Interviewer: The target is ribosomal protein L27 from Hamiltosporidium: MIFKKNMFVVMTRGRFAGCKATVIKADENSDRVVVAGIAKVPKFSDKEEKVLKKRMNVFVKKINKIHLLATRYKGDTGISNINFDGAFESPASKKTAVMQVTKVFETALINKKVPWLFQKLDLN

The starting nanobody, numbered sequentially like the target, is: QVQLQESGGGLVQAGGSLRLSCAASGNIDGFGLMGWYRQAPGKEREFVAAIDEQGNTLYADSVKGRFTISRDNAKNTVYLQMNSLKPEDTAVYYCASDLGLYWGQGTQVTVSS

In silico complex, binder last:
């Protein structure tokens, strides 16, 4: 299996096992890929339409390909609009990248883009 | 389009073992991610286990250490070995491709106390 940007995967190991993620960066010459995943999807506000109660809990990890389930699902959540060059060279640049990914994932959720990514494995 | 056929369900006593099979047919080009879900009466369907083309696996916490998913690519078949069965494992077990894109008809597993 060749991992490419915007492929959806599922984590198989660690505290994020079972969480869905998208591939941010992949190198065919490396055993590892960078993924952005969702630890917790927030609920929508009861008072305002298309407003989330909390910030989405997003993680970014560099992980060995053997710890991922590859899926046929894919889609651009908005990460194509983010420049990731140098994003993981320091804690500060990584935090900025995580914030940017979080915002685009929240927008995708609100606009019902790529709904599979935001659904738990146990449902539908 | 993929067709999935489960087999191997039945009645078994608690502590016993059962092996489910799921044969896949139809258009299986690039077909690789297979799994099992289950649904007990009055409950929502829940994830049990999955295995991809490379043999990487994921299990629900409730079945880890007791269930083993495996595959035979020559036969396009996926298995679920269920050991140390408990009454709470009683459910209809569904084979699924791609985490729910295509579903089998289900096979009943009943674990008596």
């Amino acid at each position: 299996m060749i991992f490419k940007k915007n492929m959806f995967v599922v984590m198989t190991r660690g505290r994020f096992a079972g969480c869905k993620a998208t591939v941010i960066k992949a190198d065919e010459n490396s055993d590892r890929v960078v993924v952005a995943g969702i630890a917790k999807v927030p609920k929508f506000s009861d008072k305002e339409e298309k407003v989330l109660k909390k910030r989405m809990n997003v993680f970014v990890k560099k992980i060995n390909k053997i710890h991922l389930l590859a899926t046929r699902y894919k889609g651009d959540t908005g990460i194509s609009n983010i420049n990731f060059d140098g994003a993981f060279e320091s804690p500060a640049s990584k935090k900025t990248a995580v914030m940017q990914v979080t915002k685009v994932f929240e927008t995708a959720l609100i606009n019902k883009k790529v709904p599979w990514l935001f659904q738990k494995l146990d449902l539908n | 389009q993929v067709q999935l056929q489960e087999s191997g369900g039945g009645l078994v006593q608690a502590g016993g073992s059962l092996r489910l099979s799921c044969a896949a047919s139809g258009n299986i080009d690039g077909f690789g991610l297979m799994g099992w879900y289950r649904q007990a009466p009055g409950k929502e369907r829940e994830f049990v286990a999955a295995i991809d083309e490379q043999g990487n696996t994921l299990y629900a916490d409730s079945v880890k250490g007791r269930f083993t998913i495996s595959r035979d690519n020559a036969k396009n078949t996926v298995y679920l070995q269920m050991n140390s069965l408990k009454p709470e494992d009683t459910a209809v077990y569904y084979c699924a491709s791609d985490l729910g894109l295509y579903w089998g008809q289900g096979t009943q597993v009943t674990v008596s106390s």

Designer: Every structure and outcome here is a computed prediction, and none has been checked by experiment.

Interviewer: What happens with D52I? The binder's Asp52, in CDR2, packs against target Leu69.

Designer: Predicted affinity is far lower, and the model cannot place the mutant with confidence. A hydrophobic partner for leucine sounds reasonable, but branched isoleucine may fit poorly here, and it cannot hydrogen-bond through its side chain. The starting sequence remains the working design.

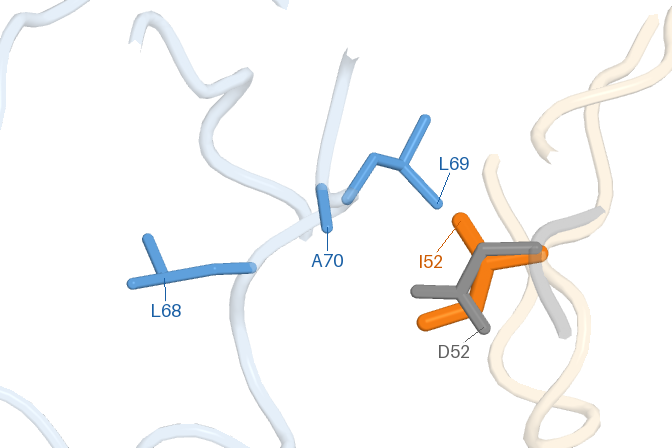
D52I laid onto the earlier pose near target Leu68, Leu69 and Ala70, with the old side chain gray, the new one orange and target residues blue. Dashes in these pictures mark polar contacts in a single prediction; a bond that most other predictions lack is treated as absent in the text.

Interviewer: And F31V+T57I+L101I? The binder's Phe31 in CDR1 has no stable contact, Thr57 in CDR2 grazes target Thr12 and Leu69, and Leu101 in CDR3 rests on target Arg72.

Designer: Together they are predicted to strengthen binding, and this mutant becomes the working design. Ile101 packs against target Tyr73 and Trp116, Val31 brushes Arg72, and Ile57 keeps the same light contacts. The binder's Glu53 gains a salt bridge to target Arg72 and Asp52 gains packing on Ala70, though Tyr37 loses a hydrogen bond to the target's Leu121 backbone. The aromatic contacts plausibly help, but this mutant alone cannot divide the credit.

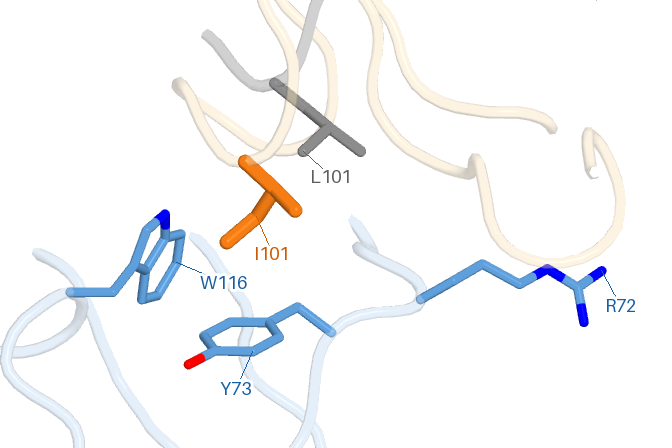
L101I with target Arg72, Tyr73 and Trp116.

Interviewer: What about E53L, replacing the CDR2 glutamate in that salt bridge?

Designer: Predicted affinity is lower. Leu53 only skims target Arg72, and losing the charge pair is the likely cost. Glu53 stays.

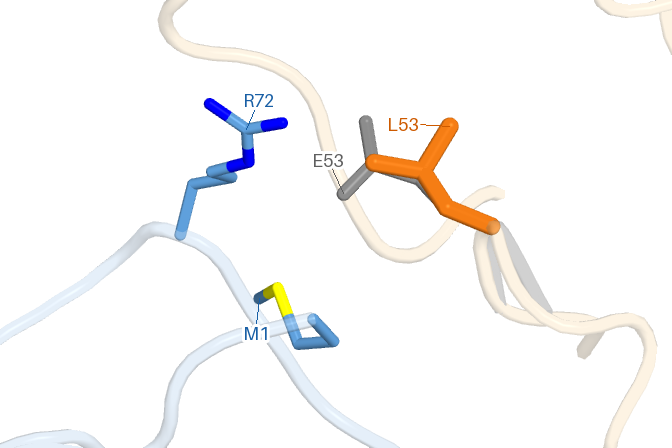
E53L with target Met1 and Arg72.

Interviewer: Suppose I101L restores the original leucine, where isoleucine touches target Tyr73 and Trp116?

Designer: That is predicted to be very damaging. Leucine keeps Tyr73 but loses Trp116, and the binder's Asp98 comes off target Thr71. This isolates position 101: the two residues are the same size, so isoleucine's branching close to the backbone probably suits the aromatic pair better.

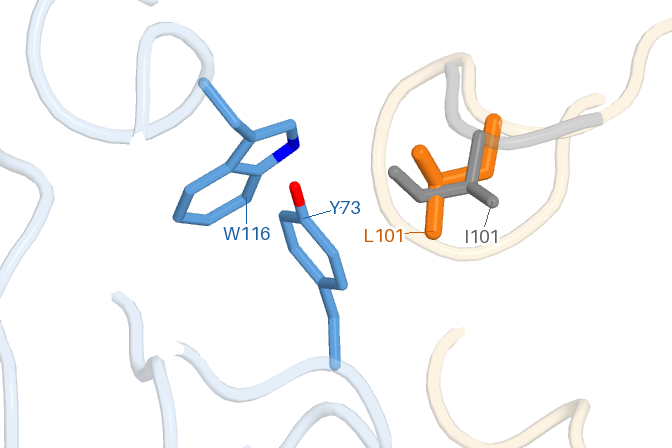
I101L with target Tyr73 and Trp116.

Interviewer: How does E53D do, shortening the acid that pairs with target Arg72?

Designer: It is predicted to weaken binding. Asp53 still forms the salt bridge, so the contacts don't explain the drop. Glutamate's extra reach may allow a more comfortable geometry, and it is retained.

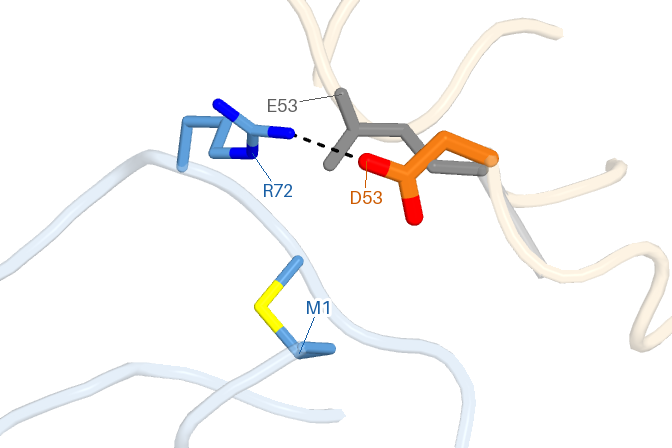
E53D with target Met1 and Arg72.

Interviewer: And I101P, again at the isoleucine against target Tyr73 and Trp116?

Designer: Predicted affinity falls sharply. Proline only grazes target Arg72 and Tyr73. Elsewhere, the binder's Phe47 and Leu58 lose target Leu123, and Asp52 loses Ala70. The short, rigid ring probably cannot cover the aromatics and may reshape CDR3.

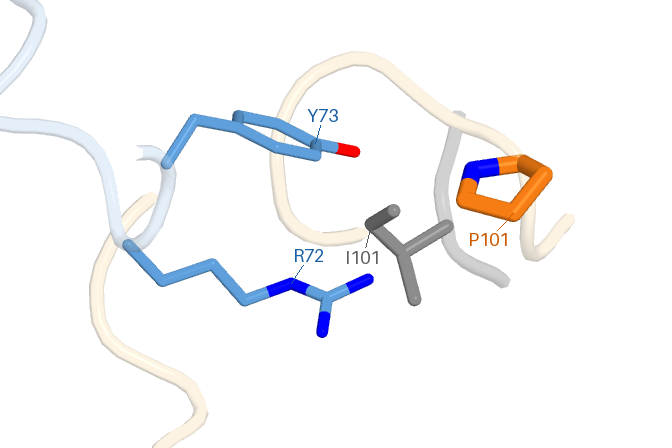
I101P near target Arg72 and Tyr73, with the old binder laid onto the new pose.

Interviewer: The binder's Leu99, in CDR3, packs on target Trp116 and Leu121. What does L99N do?

Designer: It is predicted to weaken binding greatly. Asparagine touches both residues too, while the binder's Tyr37 gains packing on Leu121 and Asp98 loses Tyr73. Contact alone seems insufficient: a polar amide probably gives up water here with little in return.

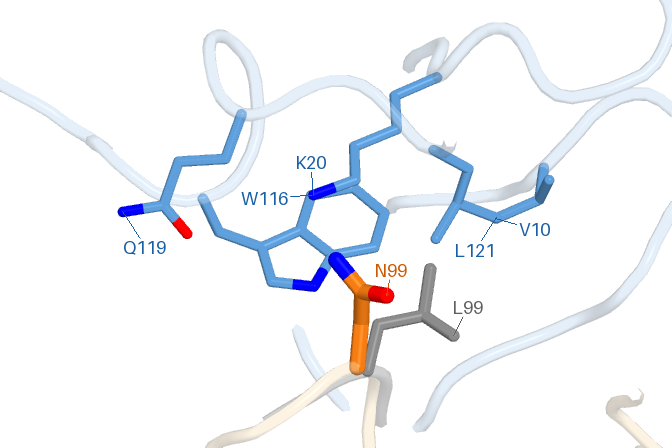
L99N with target Val10, Trp116 and Leu121.

Interviewer: Take D29E+I57L+D98Y. The binder's Asp29 in CDR1 brushes target Arg72, and Ile57 brushes Thr12 and Leu69. Asp98 in CDR3 packs on target Thr71 and Tyr73, and its backbone hydrogen-bonds to Trp116.

Designer: The combination is predicted to be highly damaging, and no reliable binding mode emerges. A bulky ring at the closely engaged position 98 is a natural suspect, but the edits aren't separated. None is kept.

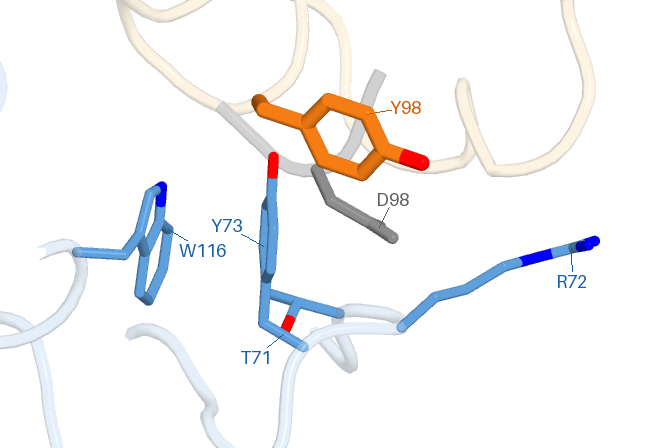
D98Y with target Thr71, Arg72, Tyr73 and Trp116.

Interviewer: What of V31L, enlarging the CDR1 valine that lightly touches target Arg72?

Designer: Predicted affinity is much lower. The backbones of binder residues 29 to 31 all gain hydrogen bonds to Arg72, and Glu53 reaches target Met1. However, Asp52 loses its packing on target Ala70, and Asp98 loses Thr71 and Tyr73. The new bonds appear to come with a shift that spoils more valuable packing.

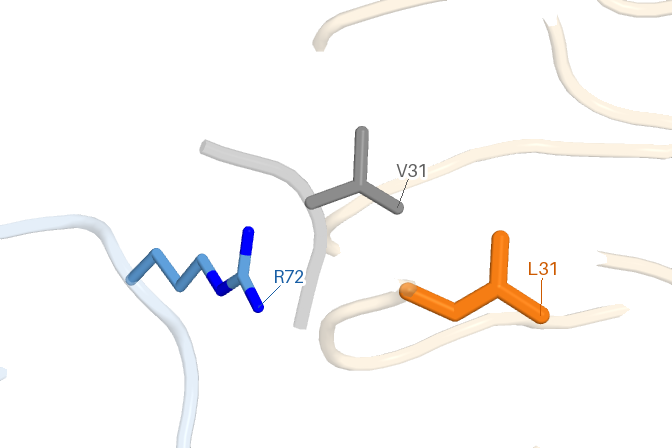
V31L near target Arg72, with the old binder laid onto the new pose.

Interviewer: And D29Y+V31A+N56Y? The binder's Asp29 and Val31 both graze target Arg72. Asn56, in CDR2, packs on target Ile66 and hydrogen-bonds to the Leu68 backbone.

Designer: Binding is predicted to be far weaker, with the mutant's placement uncertain. Tyrosine is unlikely to reproduce asparagine's short-range backbone bond, though either CDR1 edit could also contribute.

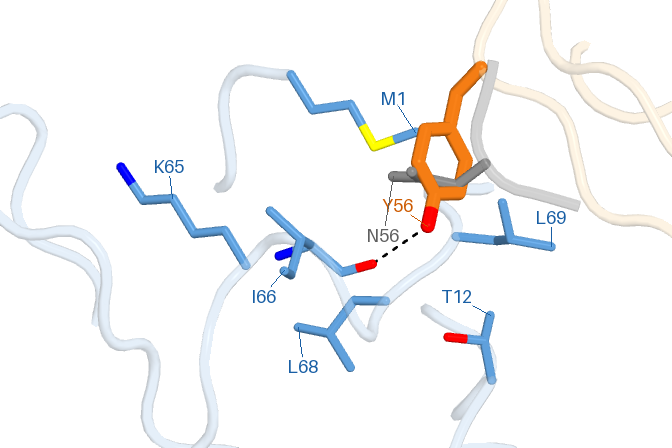
N56Y with target Lys65, Ile66, Leu68 and Leu69.

Interviewer: The binder's Leu33, in CDR1, lies against target Leu69 and Thr71. How does L33K fare?

Designer: It is predicted to be severely damaging, and the model settles on no trustworthy complex. Lysine probably pushes a long, charged side chain into a tight, largely nonpolar spot.

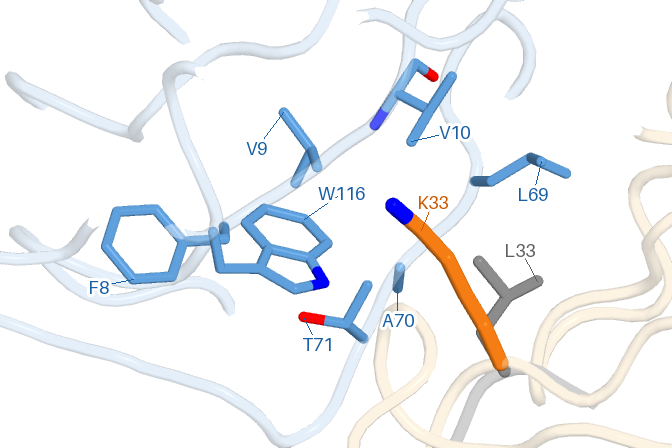
L33K laid onto the earlier pose near target Val10, Leu69, Ala70 and Thr71.

Interviewer: What about D29L+D52F+I101V? The binder's Asp29 skims target Arg72, and Ile101 contacts Tyr73 and Trp116. Asp52 packs on target Leu69 and Ala70 and hydrogen-bonds to the Ala70 backbone.

Designer: Predicted affinity drops steeply, again without a dependable pose. Phenylalanine cannot make that hydrogen bond, which fits the isoleucine result at 52, but the other two edits may share the blame.

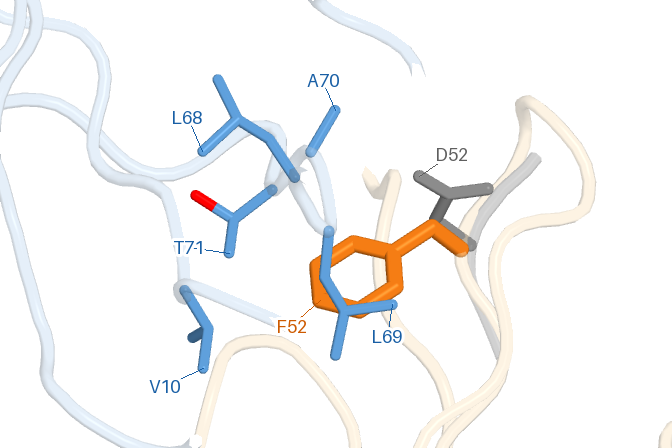
D52F laid onto the earlier pose near target Leu68, Leu69, Ala70 and Thr71.

Interviewer: The binder's Ala50, in CDR2, only just reaches target Leu69. What comes of A50R?

Designer: Much weaker binding is predicted, and the docking is uncertain. A light contact need not mean spare room. Arginine likely brings too much bulk and charge to this hydrophobic patch.

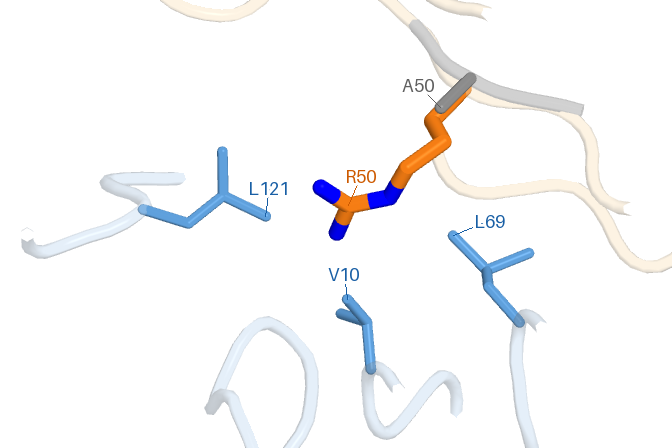
A50R laid onto the earlier pose near target Val10, Leu69 and Leu121.

Interviewer: Consider D29G+L33I+I101V. The binder's Asp29 is at the edge of target Arg72, Leu33 meets Leu69 and Thr71, and Ile101 meets Tyr73 and Trp116.

Designer: This mutant's predicted affinity is lower. Gly29 makes no lasting contact, Ile33 keeps only Thr71, and Val101 merely brushes Arg72 and Tyr73. The binder's Asp52 loses its hold on target Ala70, despite gains elsewhere, such as Leu58 on target Gly18. Losing Trp116 echoes the other replacements at 101, but no single edit is isolated.

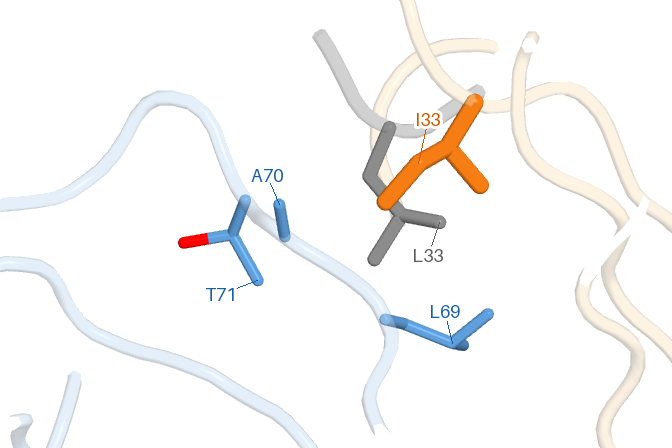
L33I with target Leu69, Ala70 and Thr71.

Interviewer: And L58V? That CDR2 leucine packs against target Thr12, Leu69 and Leu123.

Designer: It is predicted to weaken binding drastically, leaving no convincing pose. Valine is also hydrophobic, but may be too short to bridge these separate stretches of the target. Leu58 stays.

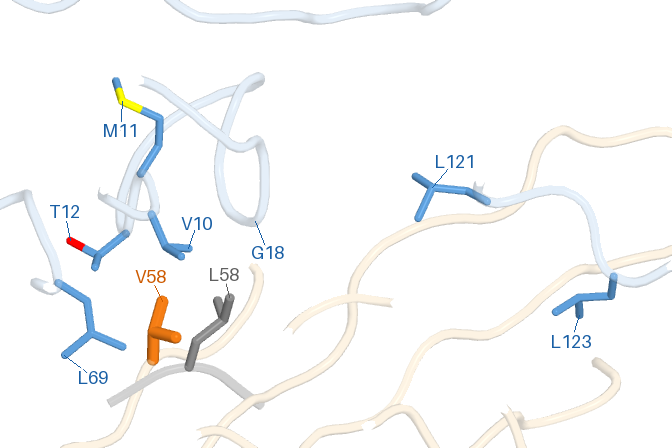
L58V with target Thr12, Gly18, Leu69 and Leu123.

Interviewer: What does L33A do, trimming the leucine that sits on target Leu69 and Thr71?

Designer: It is predicted to be advantageous, and joins the working design. Ala33 keeps Leu69 and gives up Thr71. The binder's Ala50 and Leu99 now pack on Leu69 too, and Glu53 packs on target Arg72, while Leu58 leaves Leu69 and Asp98 leaves Tyr73. Removing bulk probably lets the surrounding residues close in around target Leu69.

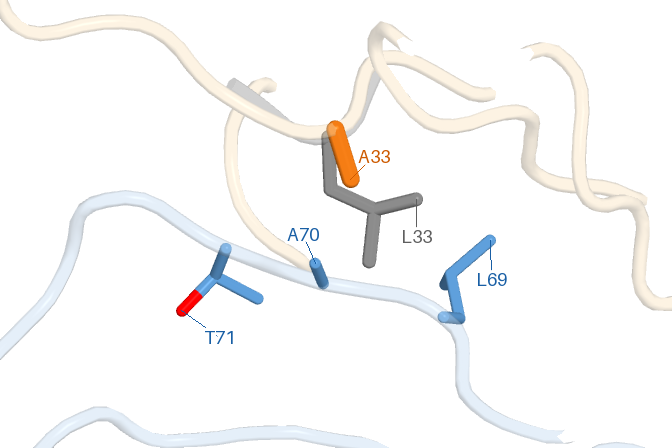
L33A with target Leu69, Ala70 and Thr71.

Interviewer: With Ala33 in place, what about I101L? Isoleucine still packs on target Tyr73 and Trp116.

Designer: Predicted affinity is lower here too. Leucine only grazes Tyr73, and the binder's Leu99 loses its backbone hydrogen bond to target Trp116. Asp98 trades target Thr71 for contacts with Arg72 and Tyr73. In both backgrounds, isoleucine seems to seat CDR3 better against the tryptophan.

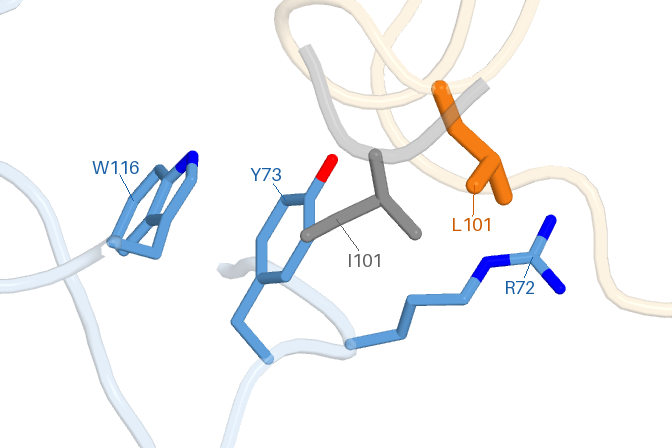
I101L with target Arg72, Tyr73 and Trp116.

Interviewer: And G30A+L58F+I101V? The binder's Gly30 in CDR1 skims target Arg72, Leu58 packs on Thr12 and Leu123, and Ile101 on Tyr73 and Trp116.

Designer: Binding is predicted to be far weaker, and the model finds no firm placement. Alanine could restrict CDR1, phenylalanine could crowd its site, and valine could fall short of Trp116. These can't be told apart, and none is carried forward.

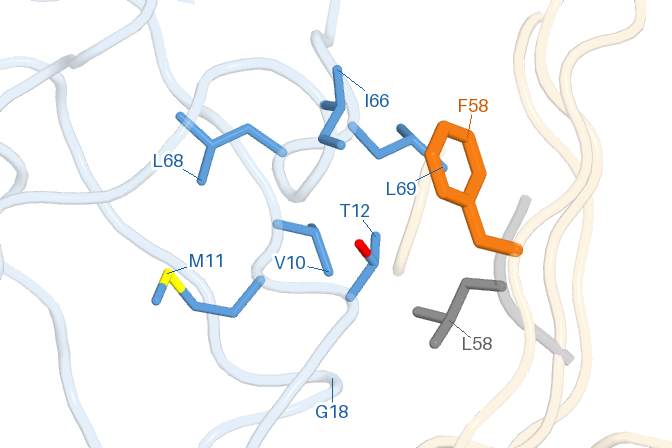
L58F with target Thr12, Gly18 and Leu69.

Interviewer: Which design is best overall?

Designer: The one carrying F31V+L33A+T57I+L101I, with a confidently modelled interface and far higher predicted affinity than the start: QVQLQESGGGLVQAGGSLRLSCAASGNIDGVGAMGWYRQAPGKEREFVAAIDEQGNILYADSVKGRFTISRDNAKNTVYLQMNSLKPEDTAVYYCASDLGIYWGQGTQVTVSS

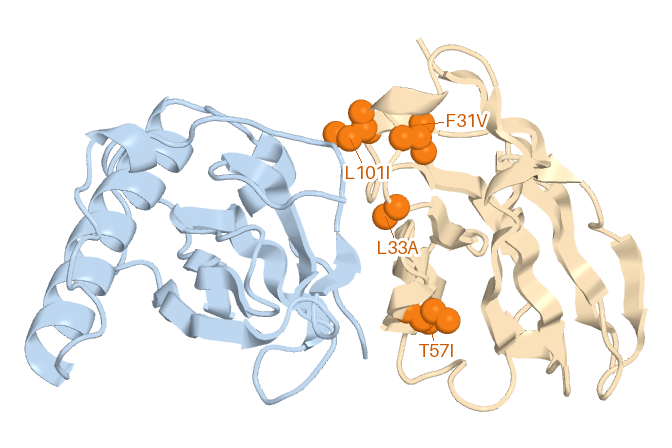
The final complex, with the target pale blue, the binder pale orange and side chains that differ from the start as orange spheres.

Interviewer: So what does this target want from a binder?

Designer: The predictions favor close-fitting hydrophobic side chains with a few polar anchors. Target Leu69 is best met by small residues, the binder's Ala33 and Ala50, together with Leu99, which also covers target Val10, Trp116 and Leu121. Position 101 favors isoleucine against target Tyr73 and Trp116, and position 58 favors leucine against Thr12 and Leu123. The binder's framework residues Tyr37 and Phe47 add packing on target Leu121.

For the anchors, the predictions favor Asp52 bonding to the target's Ala70 backbone and Glu53 pairing with its Arg72. The binder's Asn56 and Asp98 also bond to the target backbone, though they are only replaced alongside other edits.

They argue against long, charged residues at binder positions 33 and 50, a polar one at 99, hydrophobic ones at 52 and 53, and leucine in place of Val31. Even conservative swaps at 53, 58 and 101 lower predicted affinity, so length and branching appear to matter as well as chemical class.